# Shaping an antibody against a loop-rich face of Cas4

How does an antibody grip a surface made largely of loops? This site on the CRISPR-associated exonuclease Cas4 from Chloroflexota mixes exposed backbone with scattered hydrophobic and charged side chains. A binder must cover the greasy spots while replacing the hydrogen bonds that water makes to the rest.

Target sequence: MTNWLVEVTDLKQYTCCPRIVFYRYCLPTIRPLTFLMEEGIRRHEEEEDREERRSLRHYQLEEGERYFHVALQSERLGLTARIDLAIVTPSRTALGAEAIVVEYKDSEQKAGAHFKLQLAAYALLLEEAWNIPVKRGFIYSIPQRRAEAVVITPLLRKKVVQTVSHIRHLVQRQEMPDPTSAQGRCATCEFRRFCNDVV

Starting antibody Fv: VH: EVKLVESGGGLVKPGGSLKLSCAASGFTISNYPMSWVRQTADKRLEWVASIGQFGFKYYSGSVKGRFTISRDIARNILYLQMSSLRSEDTAMYYCARFDPVNPESHHWGQGTLVTVSS VL: DVVVTQTPLSLPVSLGDQASISCRSSEVLLDDDDDYYLEWYLQKPGQSPKLLIYKVSNRYPGVPDRFSGSGSGTDFTLKISRVEAEDLGVYYCFDYSGTEAKFGGGTKLEIK

Predicted structure:
């Protein structure tokens, strides 16, 4: 009924275009060829080996313990995720520990607002599960070998909650949403041919 | 119900040692930062030490090198080992849960008195 | 070491007055993208301190809206818009934004 959990990747996709999430949940028979073949960049073991040897200064840390493939879910948040990397480090405050969340990307382009929302969702899940502050995260570009810092602001945290609610309402109502106003994104969208009202 | 009950206070001579205990119930201490705070007779409050969820330890400059915070997770007990005690260490010692993720869940114990005579 | 200075040490008031208590840190504690972990407590005789305000300006549940907190950087303020008899006691700021936590020296709020 309302017990299903939104995957954090759907928050990212919803931010790109709400119709991507609509096709995923409401019209599952509509499958672009690239969507069916979306599986499987399999470089995680190689990148995990590199990550173990990588200086923590890439993440602005002097010390910390790495946790890979952290699977979390929350009924309260309505979210489920598998976090590529979490790093626990001594708190910048005198009280406890803090963590950062890291998402690996196999892309040279810089992360946009949708990646920030993804990291904020990871932060909320990790804070609930581990009772540890998560104030920032990083998008690590594998080809560029660089980490981009993302601050997990109160506004981003509110956006996570709002976006989950929007996705749930979209799925409940089963009404096709308007397409993204950024029509340039449609040129590279794998679902474009199923949208009759865009260029 | 969250409870923190301190014990082990008493009278001790300068240079002596004393070990305080804090029995916690209603929650698991390894899930929260745990702290010791003391209050002197003039009502001044002083943070003494903290231990985080993952075991990182923090000390005020006034006690560093003399005091050790620790815990027994299986028994759900927080400890403060005090050594090289001075008259300035005379205070009511409180065990506290200071939760930086959810500050509304902060909790204080009732305290145990340590008196360093002379 | 970070030093936290609370002023005034004693604050005599008449009921219904506005009261203002200052807490000043010797260092700017964090960059502007982080929370200031600064709290205000009230301690009445024979009681442990009770949380009033957390993260500079958030009232603990049940605390009347006549209490407000503000500030940034090194300077923080607790205001009581209309002092009532139940507000009397000793107020403390508590700063744990850095690697050491510090209480202010306390402010005794009392009737003239």

All structures and outcomes here come from computation, not measurement. Numbering runs sequentially along each chain. Antibody residues are marked VH or VL, and unmarked residues are the target's. Each step is compared with the incumbent, the best design so far, and makes several swaps together, so explanations are inferences.

## What follows from VH G to T at position 52, Q to M at 53 and Y to L at 58, with VL D to Y at 35?

The variant ranks far worse and cannot be placed reliably on the target. In the starting design, CDR-H2 hydrogen-bonds to target backbone: VH Q53 to A97 and N131, VH Y58 to S91 and G96. Methionine and leucine cannot make these bonds, nor can tyrosine replace the salt bridge from VL D35 to K135.

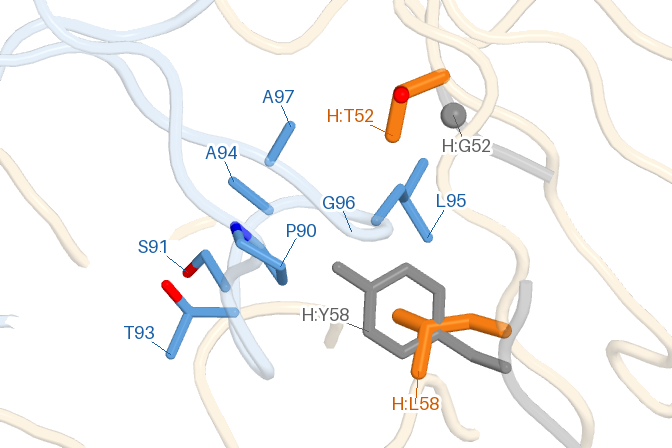
VH Y to L at 58 and G to T at 52 beside target P90, S91 and T93–A97, with old side chains gray, new ones orange and the target blue. Dashes in these pictures mark polar contacts in a single prediction; a bond that most other predictions lack is treated as absent in the text.

## What about VH N to G at position 31, P to V at 33 and Y to L at 58, with VL D to H at 33?

These swaps are predicted to impair binding severely. The pose shifts, and VH L58 rests on A94 without the tyrosine's hydrogen bonds, a plausible cause. VH V33 meets L95 instead of G96, while VH G31 keeps the backbone bond to N131.

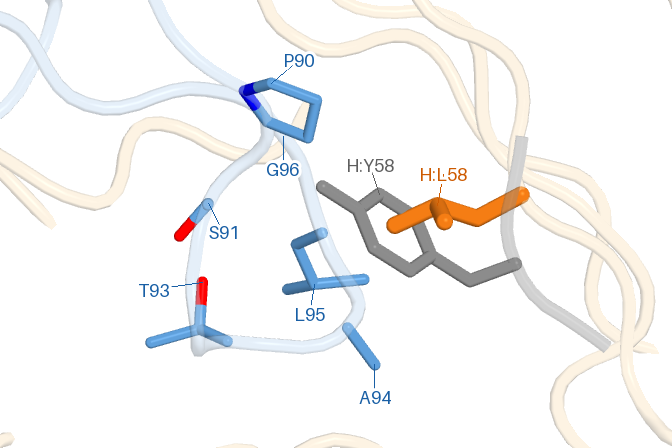
VH Y to L at 58 beside target P90, S91 and T93–G96.

## How do VH N to R at position 31, P to Q at 100 and V to L at 101 fare with VL T to R at 99?

The design ranks better and becomes the incumbent. In CDR-H1, VH R31 keeps the bond to N131 and adds others to the backbone of E128 and A129, where a helix end offers carbonyls well suited to arginine. In CDR-H3, VH Q100 still covers P133 but also bonds to the backbone of L95 and A97, and VH L101 extends the N131–P133 contact to E127. VL R99 only grazes the target, so the VH swaps look the likelier contributors.

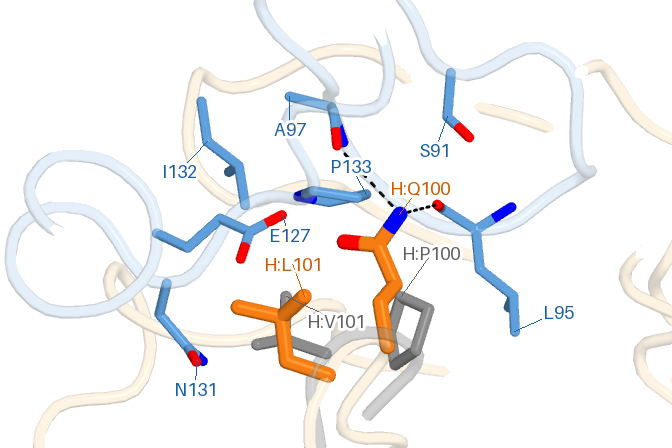
VH V to L at 101 and P to Q at 100 with target S91, L95, A97, E127 and N131–P133.

## What comes of VH S to D at position 50, F to P at 56 and F to W at 98, with VL D to E at 33?

Predicted binding is greatly diminished. The VH F56 ring lies across V88, T89, P90 and A97, and proline gives up that whole contact. VH D50 puts a charge against hydrophobic L95, probably at a cost, and VL E33 loses a salt bridge to K135. VH W98 still meets L95.

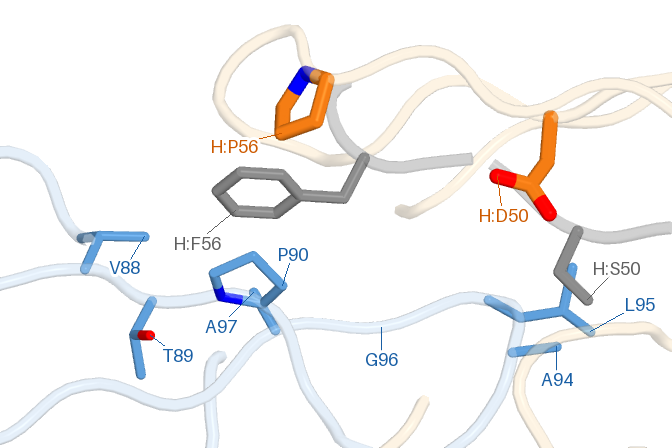
VH F to P at 56 and S to D at 50 near target V88–P90 and A94–A97.

## How does the antibody take VH Y to W at position 32, F to S at 56, F to P at 98 and D to S at 99?

It ranks far worse, with no dependable pose. Serine is probably too small and polar to cover the patch under VH F56, and proline may distort CDR-H3 where VH F98 meets L95. The incumbent's VH Y32 and D99 only brush N131.

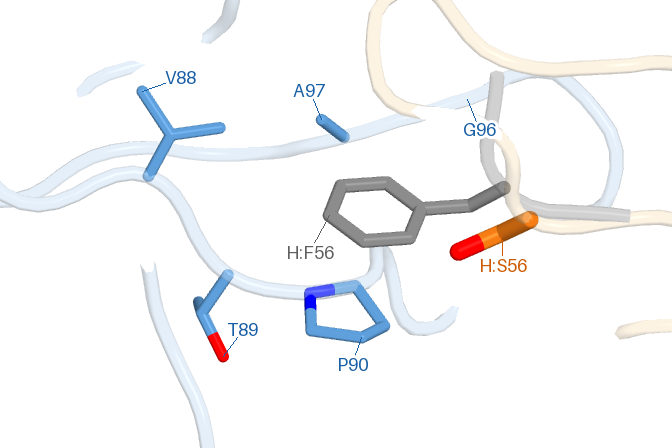
VH F to S at 56 beside target V88–P90, G96 and A97.

## What do VH S to I at position 50 and G to N at 52 do alongside VL L to F at 30 and D to S at 32?

The set is predicted to be strongly deleterious, and the pose becomes uncertain. VH S50 and G52 are small residues at the edge of A94–G96, so larger ones may crowd that loop. VL S32 also lacks the charge that pairs the aspartate with R92.

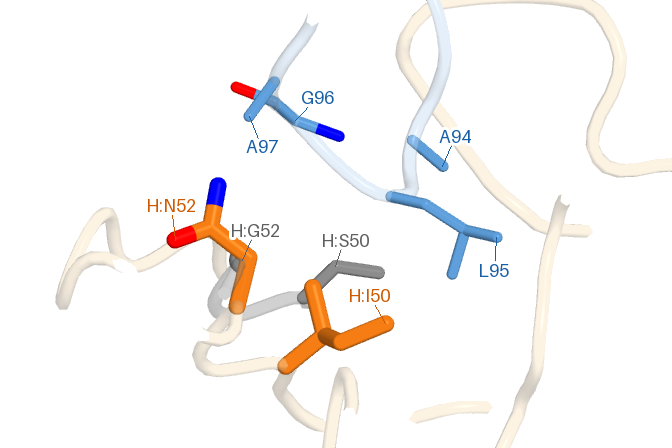
VH S to I at 50 and G to N at 52 beside target A94–A97.

## Where do VH G to K at position 52, F to P at 56 and F to N at 98 lead, with VL D to E at 35?

They lead to a far worse ranking. VH K52 gains bonds to the backbone of S91, T93 and G96, but VH Y58 loses its S91 bond, and both it and VH W47 leave A94. VH P56 hardly reaches P90, and VL E35 drops the K135 salt bridge. The new bonds evidently do not repay these losses.

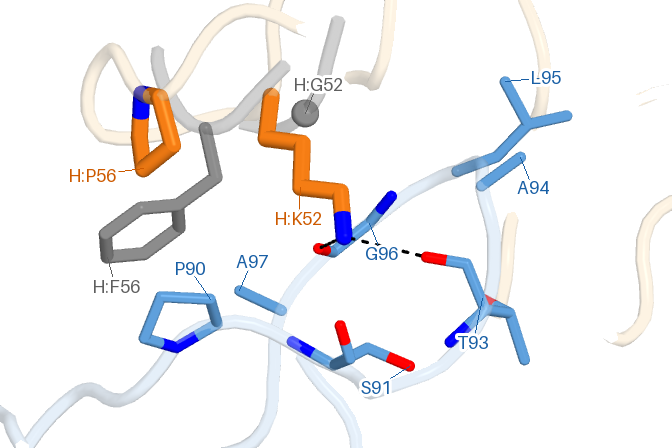
VH G to K at 52 and F to P at 56 with target P90, S91 and T93–A97.

## What happens with VH S to P at position 50 and F to N at 54, plus VL Y to F at 37 and Y to F at 96?

Binding is predicted to be badly impaired, and no reliable pose emerges. VH F54 sits against Y67, V88, W130 and I132, a hydrophobic cluster ill suited to asparagine. Proline may also strain the strand at VH 50. The VL swaps each remove a hydroxyl, one of which bonds to K135.

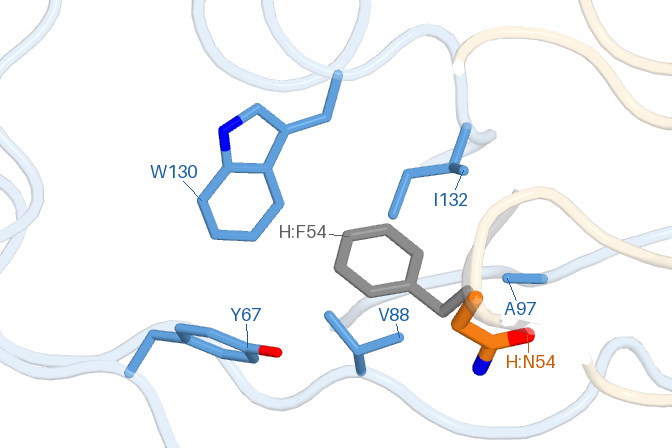
VH F to N at 54, with the variant laid onto the earlier design's pose, beside target Y67, V88, A97, W130 and I132.

## What is the effect of VH Q to I at position 53 and Y to S at 58, with VL Y to M at 96?

This variant ranks far worse, and its placement is uncertain. Isoleucine cannot supply the hydrogen bonds of VH Q53. Serine keeps a hydroxyl at VH 58 but lacks the ring that covers A94–G96 and carries that hydroxyl to the backbone. VL M96 replaces another ring on L95.

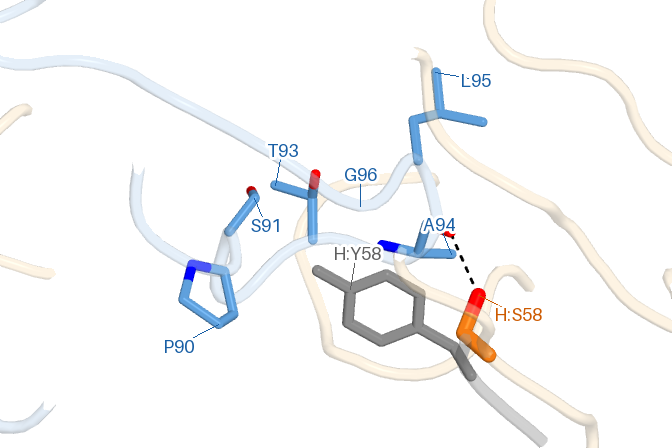
VH Y to S at 58 beside target P90, S91 and T93–G96.

## How about VH R to T at position 31 and L to W at 101, with VL D to R at 33?

The swaps are predicted to diminish binding sharply, leaving no trustworthy pose. Threonine is probably too short to reach E128 and A129, and tryptophan may be too bulky for the VH L101 site. VL R33 puts a positive charge where aspartate pairs with K135.

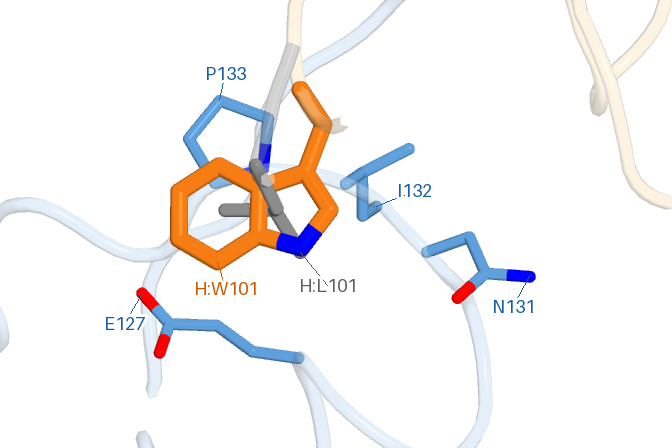
VH L to W at 101 beside target E127 and N131–P133.

## What results from VH F to L at position 98, with VL D to E at 31 and G to R at 98?

The change is predicted to be neutral, so the incumbent stays. VH L98 preserves the hydrophobic contact with L95. VL R98 keeps the bond to A94, which uses only backbone atoms. VL E31 loses a K135 salt bridge, perhaps offset by new hydrogen bonds from VH S50, D99 and Q100.

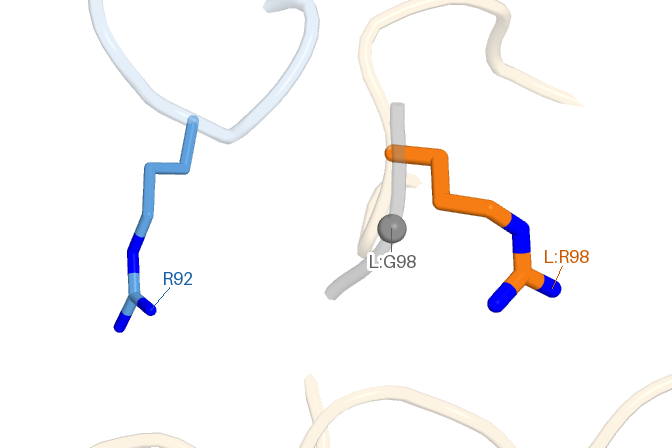
VL G to R at 98 near target R92.

## How do VH F to M at position 54 and L to F at 101 combine with VL D to G at 31 and Y to M at 37?

Together they rank worse. VH M54 holds Y67, V88 and I132 but loses W130. VH F101 keeps E127 and P133 but leaves N131 and I132, suggesting a poorer fit than leucine's. Both VL swaps give up polar bonds to K135.

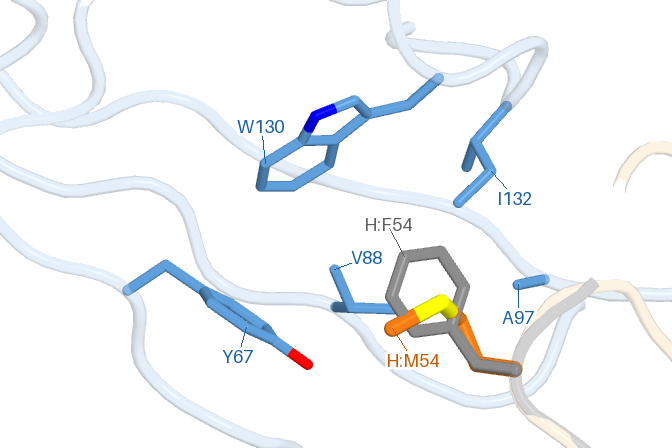
VH F to M at 54 with target Y67, V88, A97, W130 and I132.

## What do VH P to L at position 33, F to V at 54 and F to L at 56 bring?

The design ranks about the same and is not kept. VH L33 covers L95 and G96 as proline does, but VH V54 retains only V88, and VH L56 only P90. VH Q53 and Y58 each lose a bond, while VH D99 gains one. The contacts do not explain why so much loss is tolerated, though both replacements for phenylalanine remain hydrophobic.

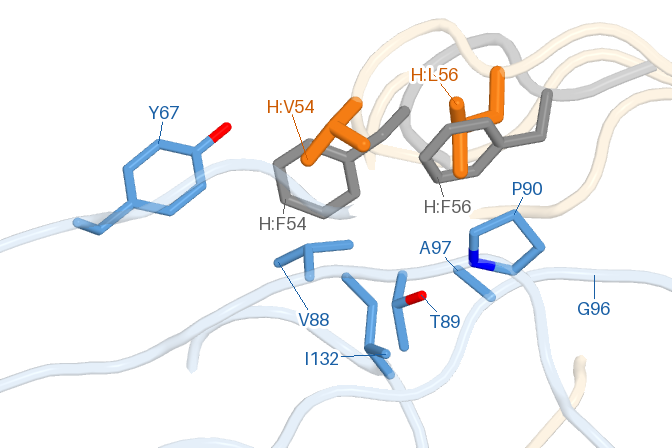
VH F to L at 56 and F to V at 54 with target Y67, V88–P90, G96, A97 and I132.

## What comes of VH H to V at position 106, with VL Y to P at 37 and G to N at 98?

These swaps are predicted to improve binding, and the variant becomes the incumbent. Their own contacts do not show why: VH 106 stays off the target, VL P37 gives up the K135 hydrogen bond, and VL N98 keeps the same backbone bond to A94. The benefit may be indirect, since VH S50 now bonds to the backbone of A94, VL R99 bonds to that of S91, and VH Q100 settles against G96.

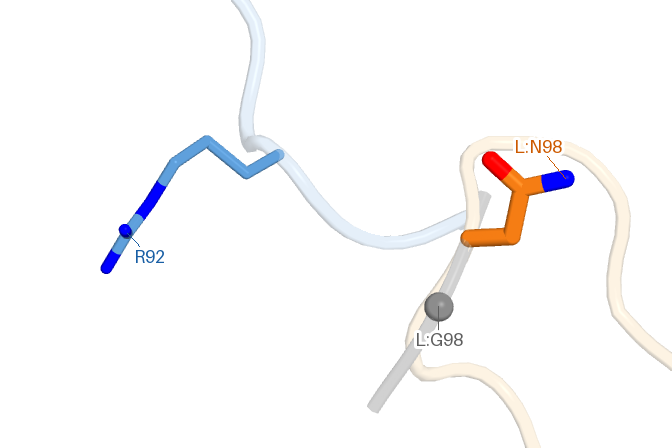
VL G to N at 98 near target R92.

## What happens with VH G to A at position 52, Q to N at 53 and N to R at 102?

The predicted effect is neutral, and the incumbent stands. VH A52 fits its methyl against G96. VH N53 keeps an amide and still bonds to backbone, at W130 and N131 instead of A97 and N131. VH R102 makes no lasting contact, and VH S50 loses its A94 bond.

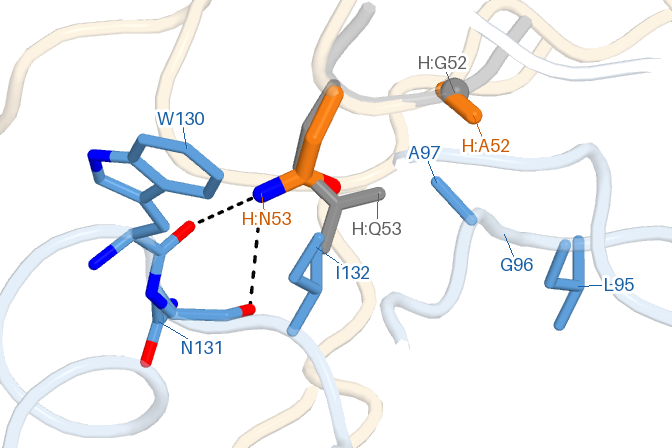
VH Q to N at 53 and G to A at 52 with target L95–A97 and W130–I132.

## How do VH R to L at position 31, Q to L at 53 and F to S at 98 fare with VL L to M at 30?

They are predicted to be highly deleterious. The leucines at VH 31 and 53 forfeit the hydrogen bonds to E128, A129, A97 and N131, although VH L53 still lies against N131 and I132. VH S98 scarcely covers L95, and VL M30 stays peripheral. Hydrophobic contact seems a poor substitute for those bonds.

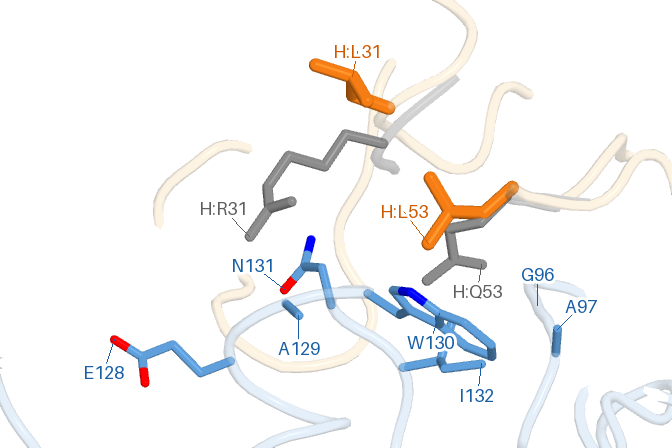
VH Q to L at 53 and R to L at 31 with target G96, A97 and E128–I132.

## Which design comes out on top?

The best design carries VH R31, Q100, L101 and V106 with VL P37, N98 and R99. It ranks far better than the start, and its interface is modelled with confidence.

Final sequences: VH: EVKLVESGGGLVKPGGSLKLSCAASGFTISRYPMSWVRQTADKRLEWVASIGQFGFKYYSGSVKGRFTISRDIARNILYLQMSSLRSEDTAMYYCARFDQLNPESVHWGQGTLVTVSS VL: DVVVTQTPLSLPVSLGDQASISCRSSEVLLDDDDDYPLEWYLQKPGQSPKLLIYKVSNRYPGVPDRFSGSGSGTDFTLKISRVEAEDLGVYYCFDYSNREAKFGGGTKLEIK

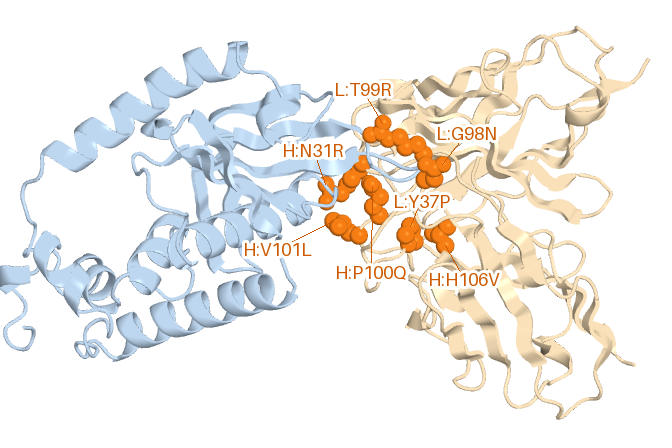
The final complex, with the target pale blue, the antibody pale orange and side chains that differ from the start as orange spheres.

## What does this target want from a binder?

The predictions favor side chains that hydrogen-bond to exposed target backbone: arginine at VH 31, an amide at VH 53, tyrosine at VH 58 and glutamine at VH 100. VL 98 adds a backbone bond to A94 and accepts varied side chains.

Between these anchors they favor hydrophobic cover: VH 54 on the V88–I132 cluster, VH 56 on P90, phenylalanine or leucine at VH 98 on L95, and leucine at VH 101 over N131–P133. Small residues suit VH 50 and 52. An acidic CDR-L1 residue pairs with K135, though which one varies between models.

They disfavor aliphatic side chains at VH 31, 53 and 58, polar residues or proline at VH 54, 56 and 98, aromatic rings at VH 101, and bulk at VH 50 and 52. Since no swap is tested alone, these are patterns across combinations.